The target is a lipoate--protein ligase from Bacillota.

Target sequence: MTWEWNYGESLPFNFKNSKRFDGGKVEVLLNVKDGIVSGCKIFGDFLGVRDISYVEQLIKGKKYTQADIQDALGSVDIKTYFGNIGQDELVSCFFA

Starting minibinder: GKLKEYYKYKLMYKQMAKNMYREYKELKKEAKNEQGKKEVKNFKKYMKRKLRKFKKKFIKFLLQ

The predicted pose of the binder on its target:
């Protein structure tokens, strides 16, 4: 049993957004506290080949700004995690 | 080649199934009334349909 399983399932969320793209649906749940993302869950039916939890971990601790979220998502190969969904599409799921 | 695409398809199914099942578990945990239970039931049907659709594509790929 790992810390990710327990913390990820029990964290409260105060942001939820979902969008459908050609490559699938993406739903983002965040806990934003004092301008920092303290919790992140990413759901959907997109077709990546690696565990999405790595991206969730990458987003945790970032400032909740377009620049910081965009930079974090740009640090990984988006296609590996999300298949046919691009960085700009993903960033849009984190805001409004 | 075909072997590399086989593993890619297998991983895609695994990750999609894992992620959708993870969402299903969250919905079940938060369902507190009849509307929530209906949403869980609808999501389960959707999840099974998506997984079945992908599996059919994968089988089709294997048979070519």
């Amino acid at each position: 049993m790992t810390w990710e399983w327990n913390y990820g399932e029990s964290l409260p969320f105060n942001f939820k957004n979902s969008k459908r793209f050609d490559g699938g649906k993406v739903e983002v749940l965040l806990n934003v506290k004092d301008g920092i993302v303290s919790g992140c869950k990413i759901f959907g039916d997109f077709l990546g080949v690696r565990d999405i939890s790595y991206v969730e971990q990458l987003i945790k601790g970032k400032k909740y700004t377009q620049a910081d979220i965009q930079d974090a998502l740009g640090s990984v190969d988006i296609k590996t995690y999300f298949g046919n969904i691009g960085q700009d599409e993903l960033v849009s799921c984190f805001f409004a | 080649g075909k072997l590399k695409e086989y593993y890619k398809y297998k991983l895609m199914y695994k990750q999609m199934a894992k992620n959708m099942y993870r969402e299903y578990k969250e919905l079940k945990k938060e369902a507190k009334n009849e509307q929530g239970k209906k949403e869980v039931k609808n999501f389960k049907k959707y999840m099974k349909r998506k997984l079945r659709k992908f599996k059919k594509k994968f089988i089709k790929f294997l048979l070519q």

All structures here are modelled, and every statement about binding is a prediction drawn from them, not a measurement.

Per the model, the binder substitutions N19K, R22S and F54M together probably impair recognition of the target severely, relative to the starting design, our first reference. In that design, N19 hydrogen-bonds to the backbone of target G44, and F54 rests against target L47. Binder R22 bonds to the target's I42 backbone, lies against its F43 and forms a salt bridge with its E56. The variant cannot be placed reliably on the target, so we cannot say which loss matters most.

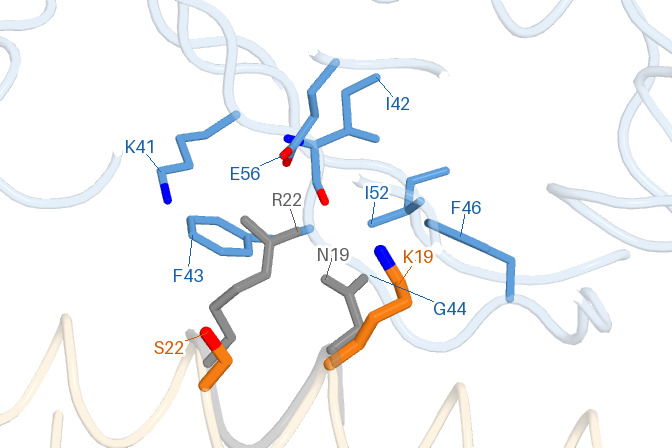
N19K and R22S are laid onto the reference pose near target I42, F43, G44 and E56, with old side chains gray, new ones orange and target residues blue. Dashes in these pictures mark polar contacts in a single prediction; the text goes by what most predictions agree on, which may be fewer bonds.

For L11F, the call is that predicted binding is down. Leucine and phenylalanine both sit against target V49 from the binder's first helix, so the contacts do not explain the drop. Perhaps the rigid ring fits this small hydrophobic patch less well.

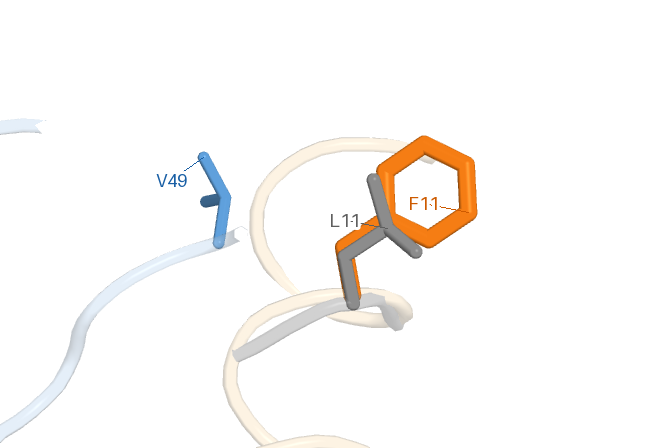
L11F is shown beside target V49.

Here N19M lowers predicted binding sharply. Methionine lacks the amide with which asparagine bonds to the target's G44 backbone, and no dependable binding mode emerges. Since this is the only substitution, I infer that a compact polar group against the target's main chain is important.

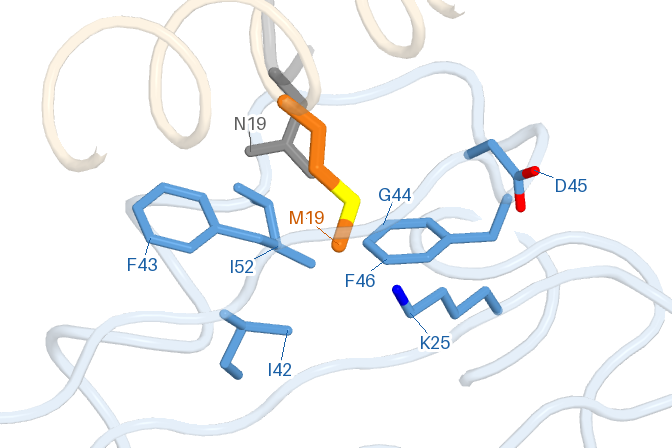
N19M is overlaid on the reference pose near target I42, F43 and G44.

Carrying Q15Y, R22V and Y46K, the design is predicted to be a much weaker binder than the reference. Binder Q15 normally lies along target G48, V49 and R50 and bonds to the D51 backbone, while Y46, on the binder's second helix, hydrogen-bonds to target D45. Valine also has none of arginine's polar reach. With no trustworthy model of the complex, these effects cannot be separated.

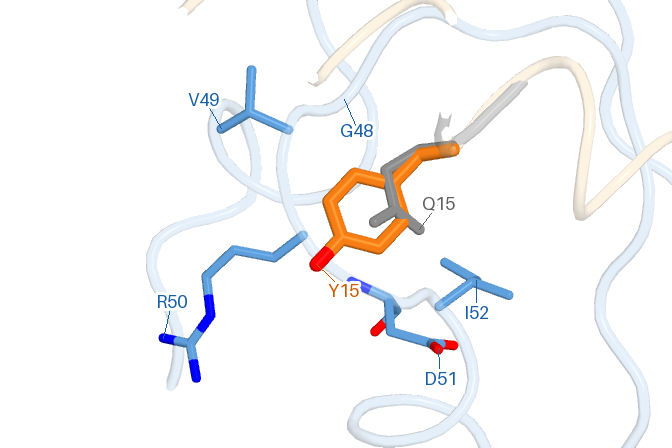
Q15Y is overlaid on the reference pose beside target G48, V49, R50 and D51.

The variant with L11Y, M20Q and E26D is expected to bind far less strongly. In the reference, binder L11 meets target V49, M20 leans on target D45, and E26 only grazes target F43. The variant's placement is uncertain, although the earlier phenylalanine result makes another ring at position 11 a suspect.

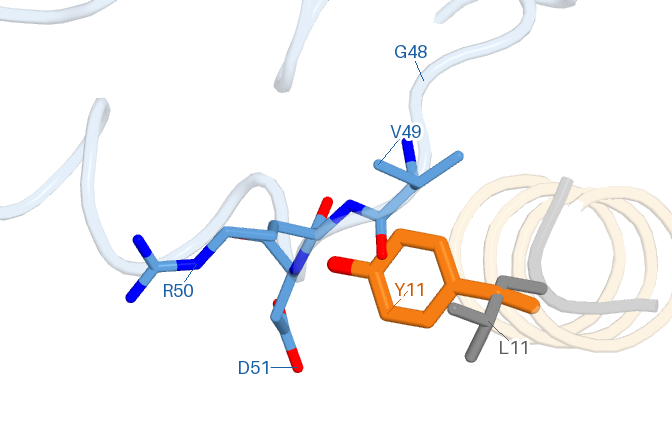
L11Y is superimposed on the reference pose near target V49 and R50.

Per the model, R22E probably impairs recognition. Glutamate turns an unfavorable approach to target K41 into a salt bridge, and binder E23 picks up one with target K25. However, arginine's contacts with target I42, F43 and E56 go, as does the bond from binder N19 to target G44. The new charge pairs apparently cannot repay those losses.

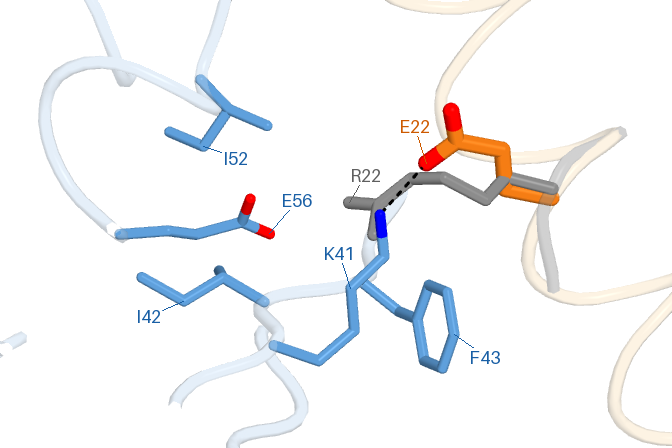
R22E is shown among target K41, I42, F43 and E56.

The call for M12T, M20K and R22I is that predicted binding is far down. The methionines had rested on target L47 and D45, respectively, and isoleucine cannot reproduce arginine's hydrogen bond or salt bridge. The model settles on no clear arrangement, leaving the cause unresolved.

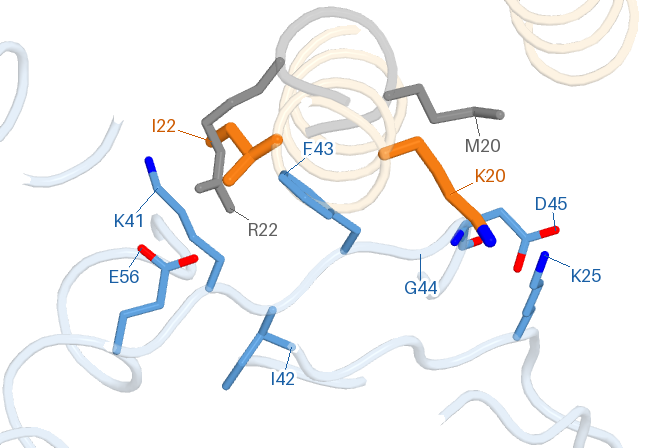
R22I and M20K are laid onto the reference pose near target F43, D45 and E56.

Here K8G, K18E and K25R greatly lower expected binding, and the binder's position becomes uncertain. Its K8 only brushes target V49 and its K25 has no consistent partner, but K18 forms a salt bridge with target D51. Reversing that charge could repel the aspartate, and glycine could loosen the helix, though neither is tested alone.

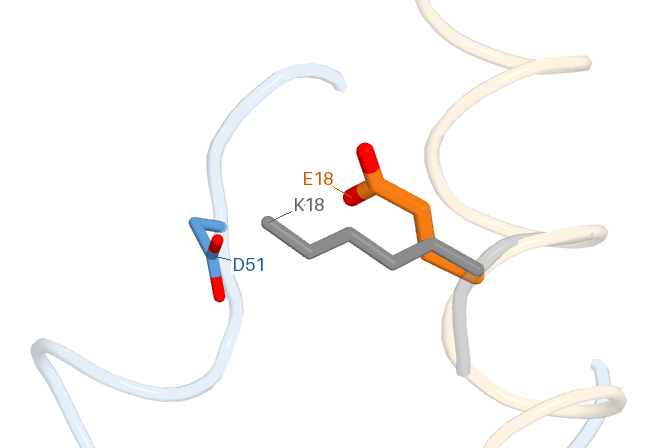
K18E is overlaid on the reference pose opposite target D51.

With L11Y, M12K and E23K, the binder is predicted to be much weaker than the reference. Y11 still meets target V49, while K12 lies against target L47 and V49, bringing a charge to hydrophobic side chains. Binder K23 forms a salt bridge with target E27 and touches target W5 and F43. That pairing looks favorable, so I suspect the other substitutions, without proof.

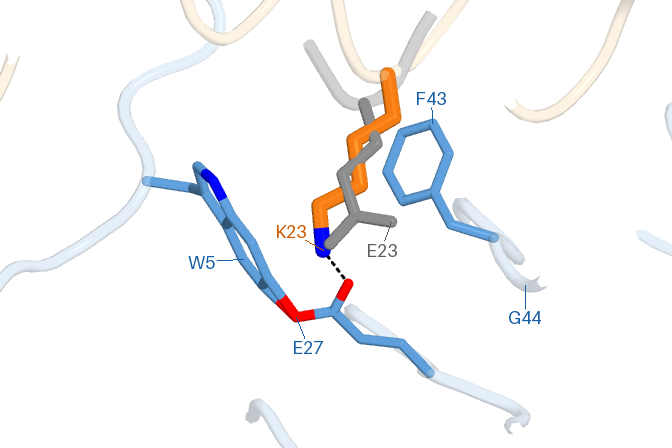
E23K is shown with target W5, E27 and F43.

The variant with E23K alone is predicted to bind more strongly. The old glutamate sat close to target E27, and lysine converts that likely repulsion into a salt bridge while staying against target F43, despite nearing target K16. Binder N19 shifts its hydrogen bond from the target's G44 backbone to I42, and binder M20 leaves target D45. This becomes the reference, and it points to L11Y, M12K or both as the previous variant's problem.

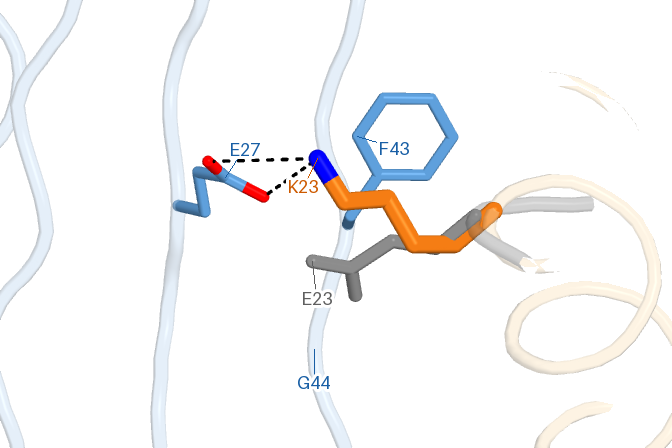
E23K is shown beside target E27, F43 and G44.

According to the model, R22M probably impairs recognition relative to this new reference. Methionine just skims target F43 and cannot bond to I42 or pair with E56, although binder N19 regains its bond to target G44. Removing the positive charge near target K41 again seems not to compensate for losing arginine's polar contacts.

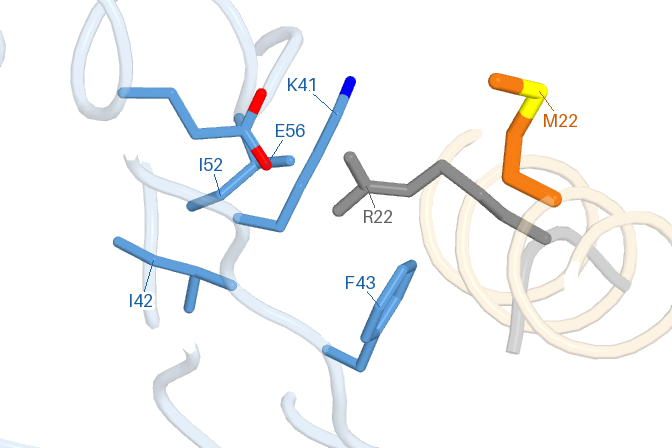
R22M is shown among target K41, I42, F43 and E56.

For M16I, K32R and Y46F, the call is a steep fall in predicted binding. I16 keeps methionine's contacts with target D45 and L47, and R32, in the binder's loop, scarcely reaches target Y7. Without its hydroxyl, binder residue 46 loses its hold on target D45. That is a plausible cause, but it is not isolated, and binder N19 also moves its bond back to target G44.

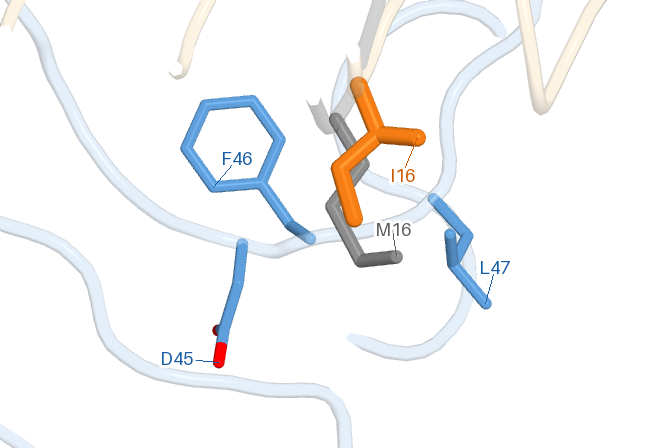
M16I is shown against target D45, F46 and L47.

Here M12Q, N19D and R22K lower modelled binding markedly, leaving no convincing docked structure. Binder M12 had touched target L47, while N19 and R22 both engaged target I42 and F43. Aspartate cannot donate a hydrogen bond as asparagine does, and lysine lacks arginine's broad, flat head, so even these conservative substitutions may disrupt recognition of the strand.

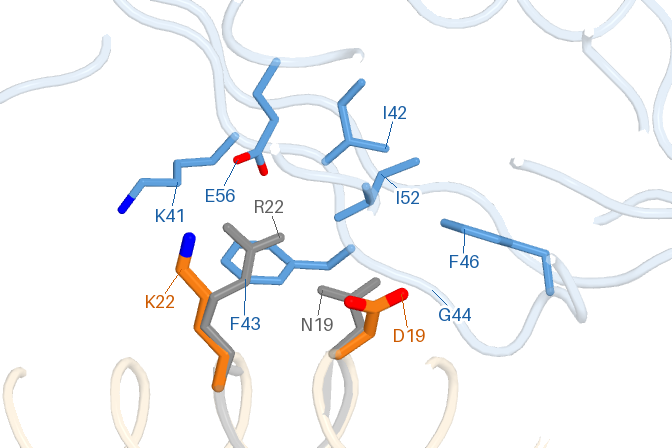
N19D and R22K are superimposed on the reference pose near target I42, F43 and E56.

Carrying M12Q, Q15N and K55L, the design is predicted to be a stronger binder than the reference. Q12 stays against target L47 and adds a hydrogen bond to its backbone. The shorter N15 bonds to the backbone of target V49 instead of D51 and still touches R50. Binder position 55 makes no lasting target contact with either side chain. The amides plausibly suit this loop's exposed main chain, but the credit belongs to the set, which joins E23K in the new reference.

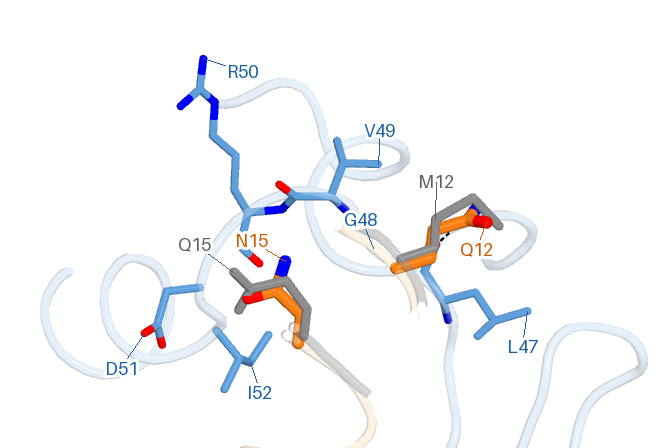
Q15N and M12Q are shown along target L47, V49, R50 and D51.

The M16L variant is expected to bind about as strongly as the reference. Leucine covers target D45 and L47 as methionine does, while binder N19 trades the target's I42 backbone for G44. Either hydrophobic side chain seems adequate, and the reference keeps methionine.

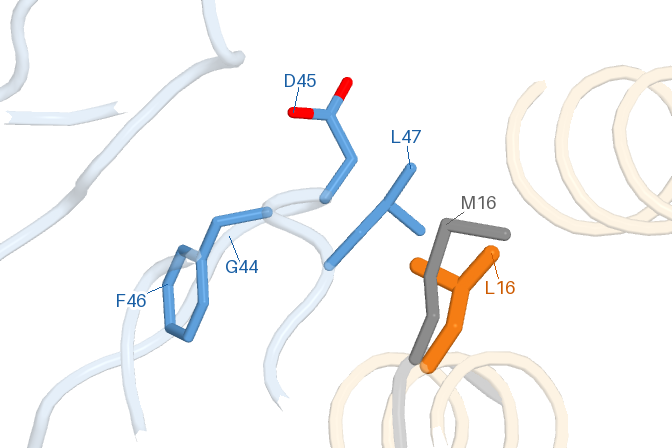
M16L is shown against target D45 and L47.

Per the model, Q12M, N19L and F54H probably impair recognition severely. They remove the amides that bond to the target's L47 and I42 backbones and put a more polar ring where phenylalanine met L47. No reliable complex forms in the model, as with every other replacement of binder N19, though the blame here may be shared.

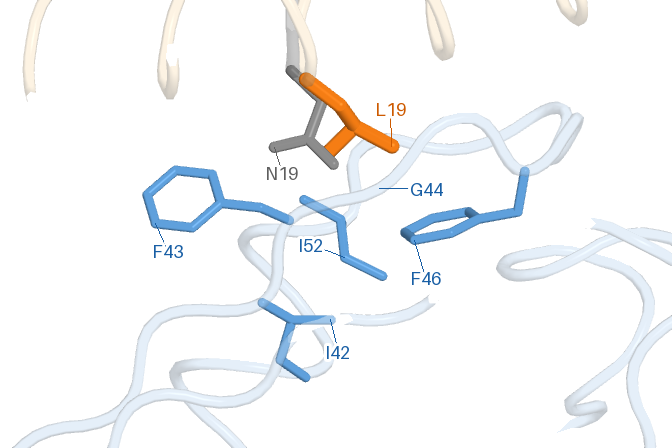
N19L is laid onto the reference pose near target I42, F43 and G44.

The best design overall carries M12Q, Q15N, E23K and K55L. Its interface is modelled with confidence, and it is predicted to bind far better than the start.

Final sequence: GKLKEYYKYKLQYKNMAKNMYRKYKELKKEAKNEQGKKEVKNFKKYMKRKLRKFLKKFIKFLLQ

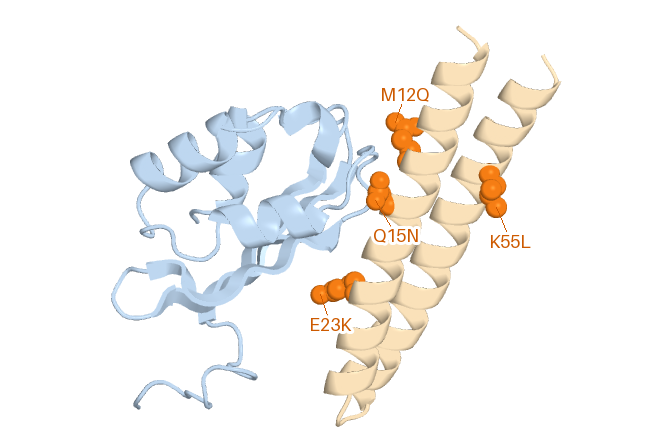
The whole final complex is shown with the target pale blue, the binder pale orange and the side chains from M12Q, Q15N, E23K and K55L as orange spheres.

The predictions favor a first helix that offers hydrogen bonds to the target's backbone: asparagine at binder position 19 and arginine at 22 for the strand around I42, and probably glutamine at 12 and asparagine at 15 for the L47 to V49 loop. They also favor positive side chains opposite the target's acids, most clearly lysine at 23 facing E27. Binder K18, R22 and K50 likewise pair with target D51, E56 and D45.

Around these, the preferred design keeps leucine at 11 against target V49, methionine or leucine at 16 and phenylalanine at 54 against target L47, and tyrosine at 46 bonded to target D45, although 46 and 54 are never varied alone. The predictions argue against replacing binder N19 or R22, putting an aromatic ring at 11, or setting an acid opposite target E27 or, less certainly, D51.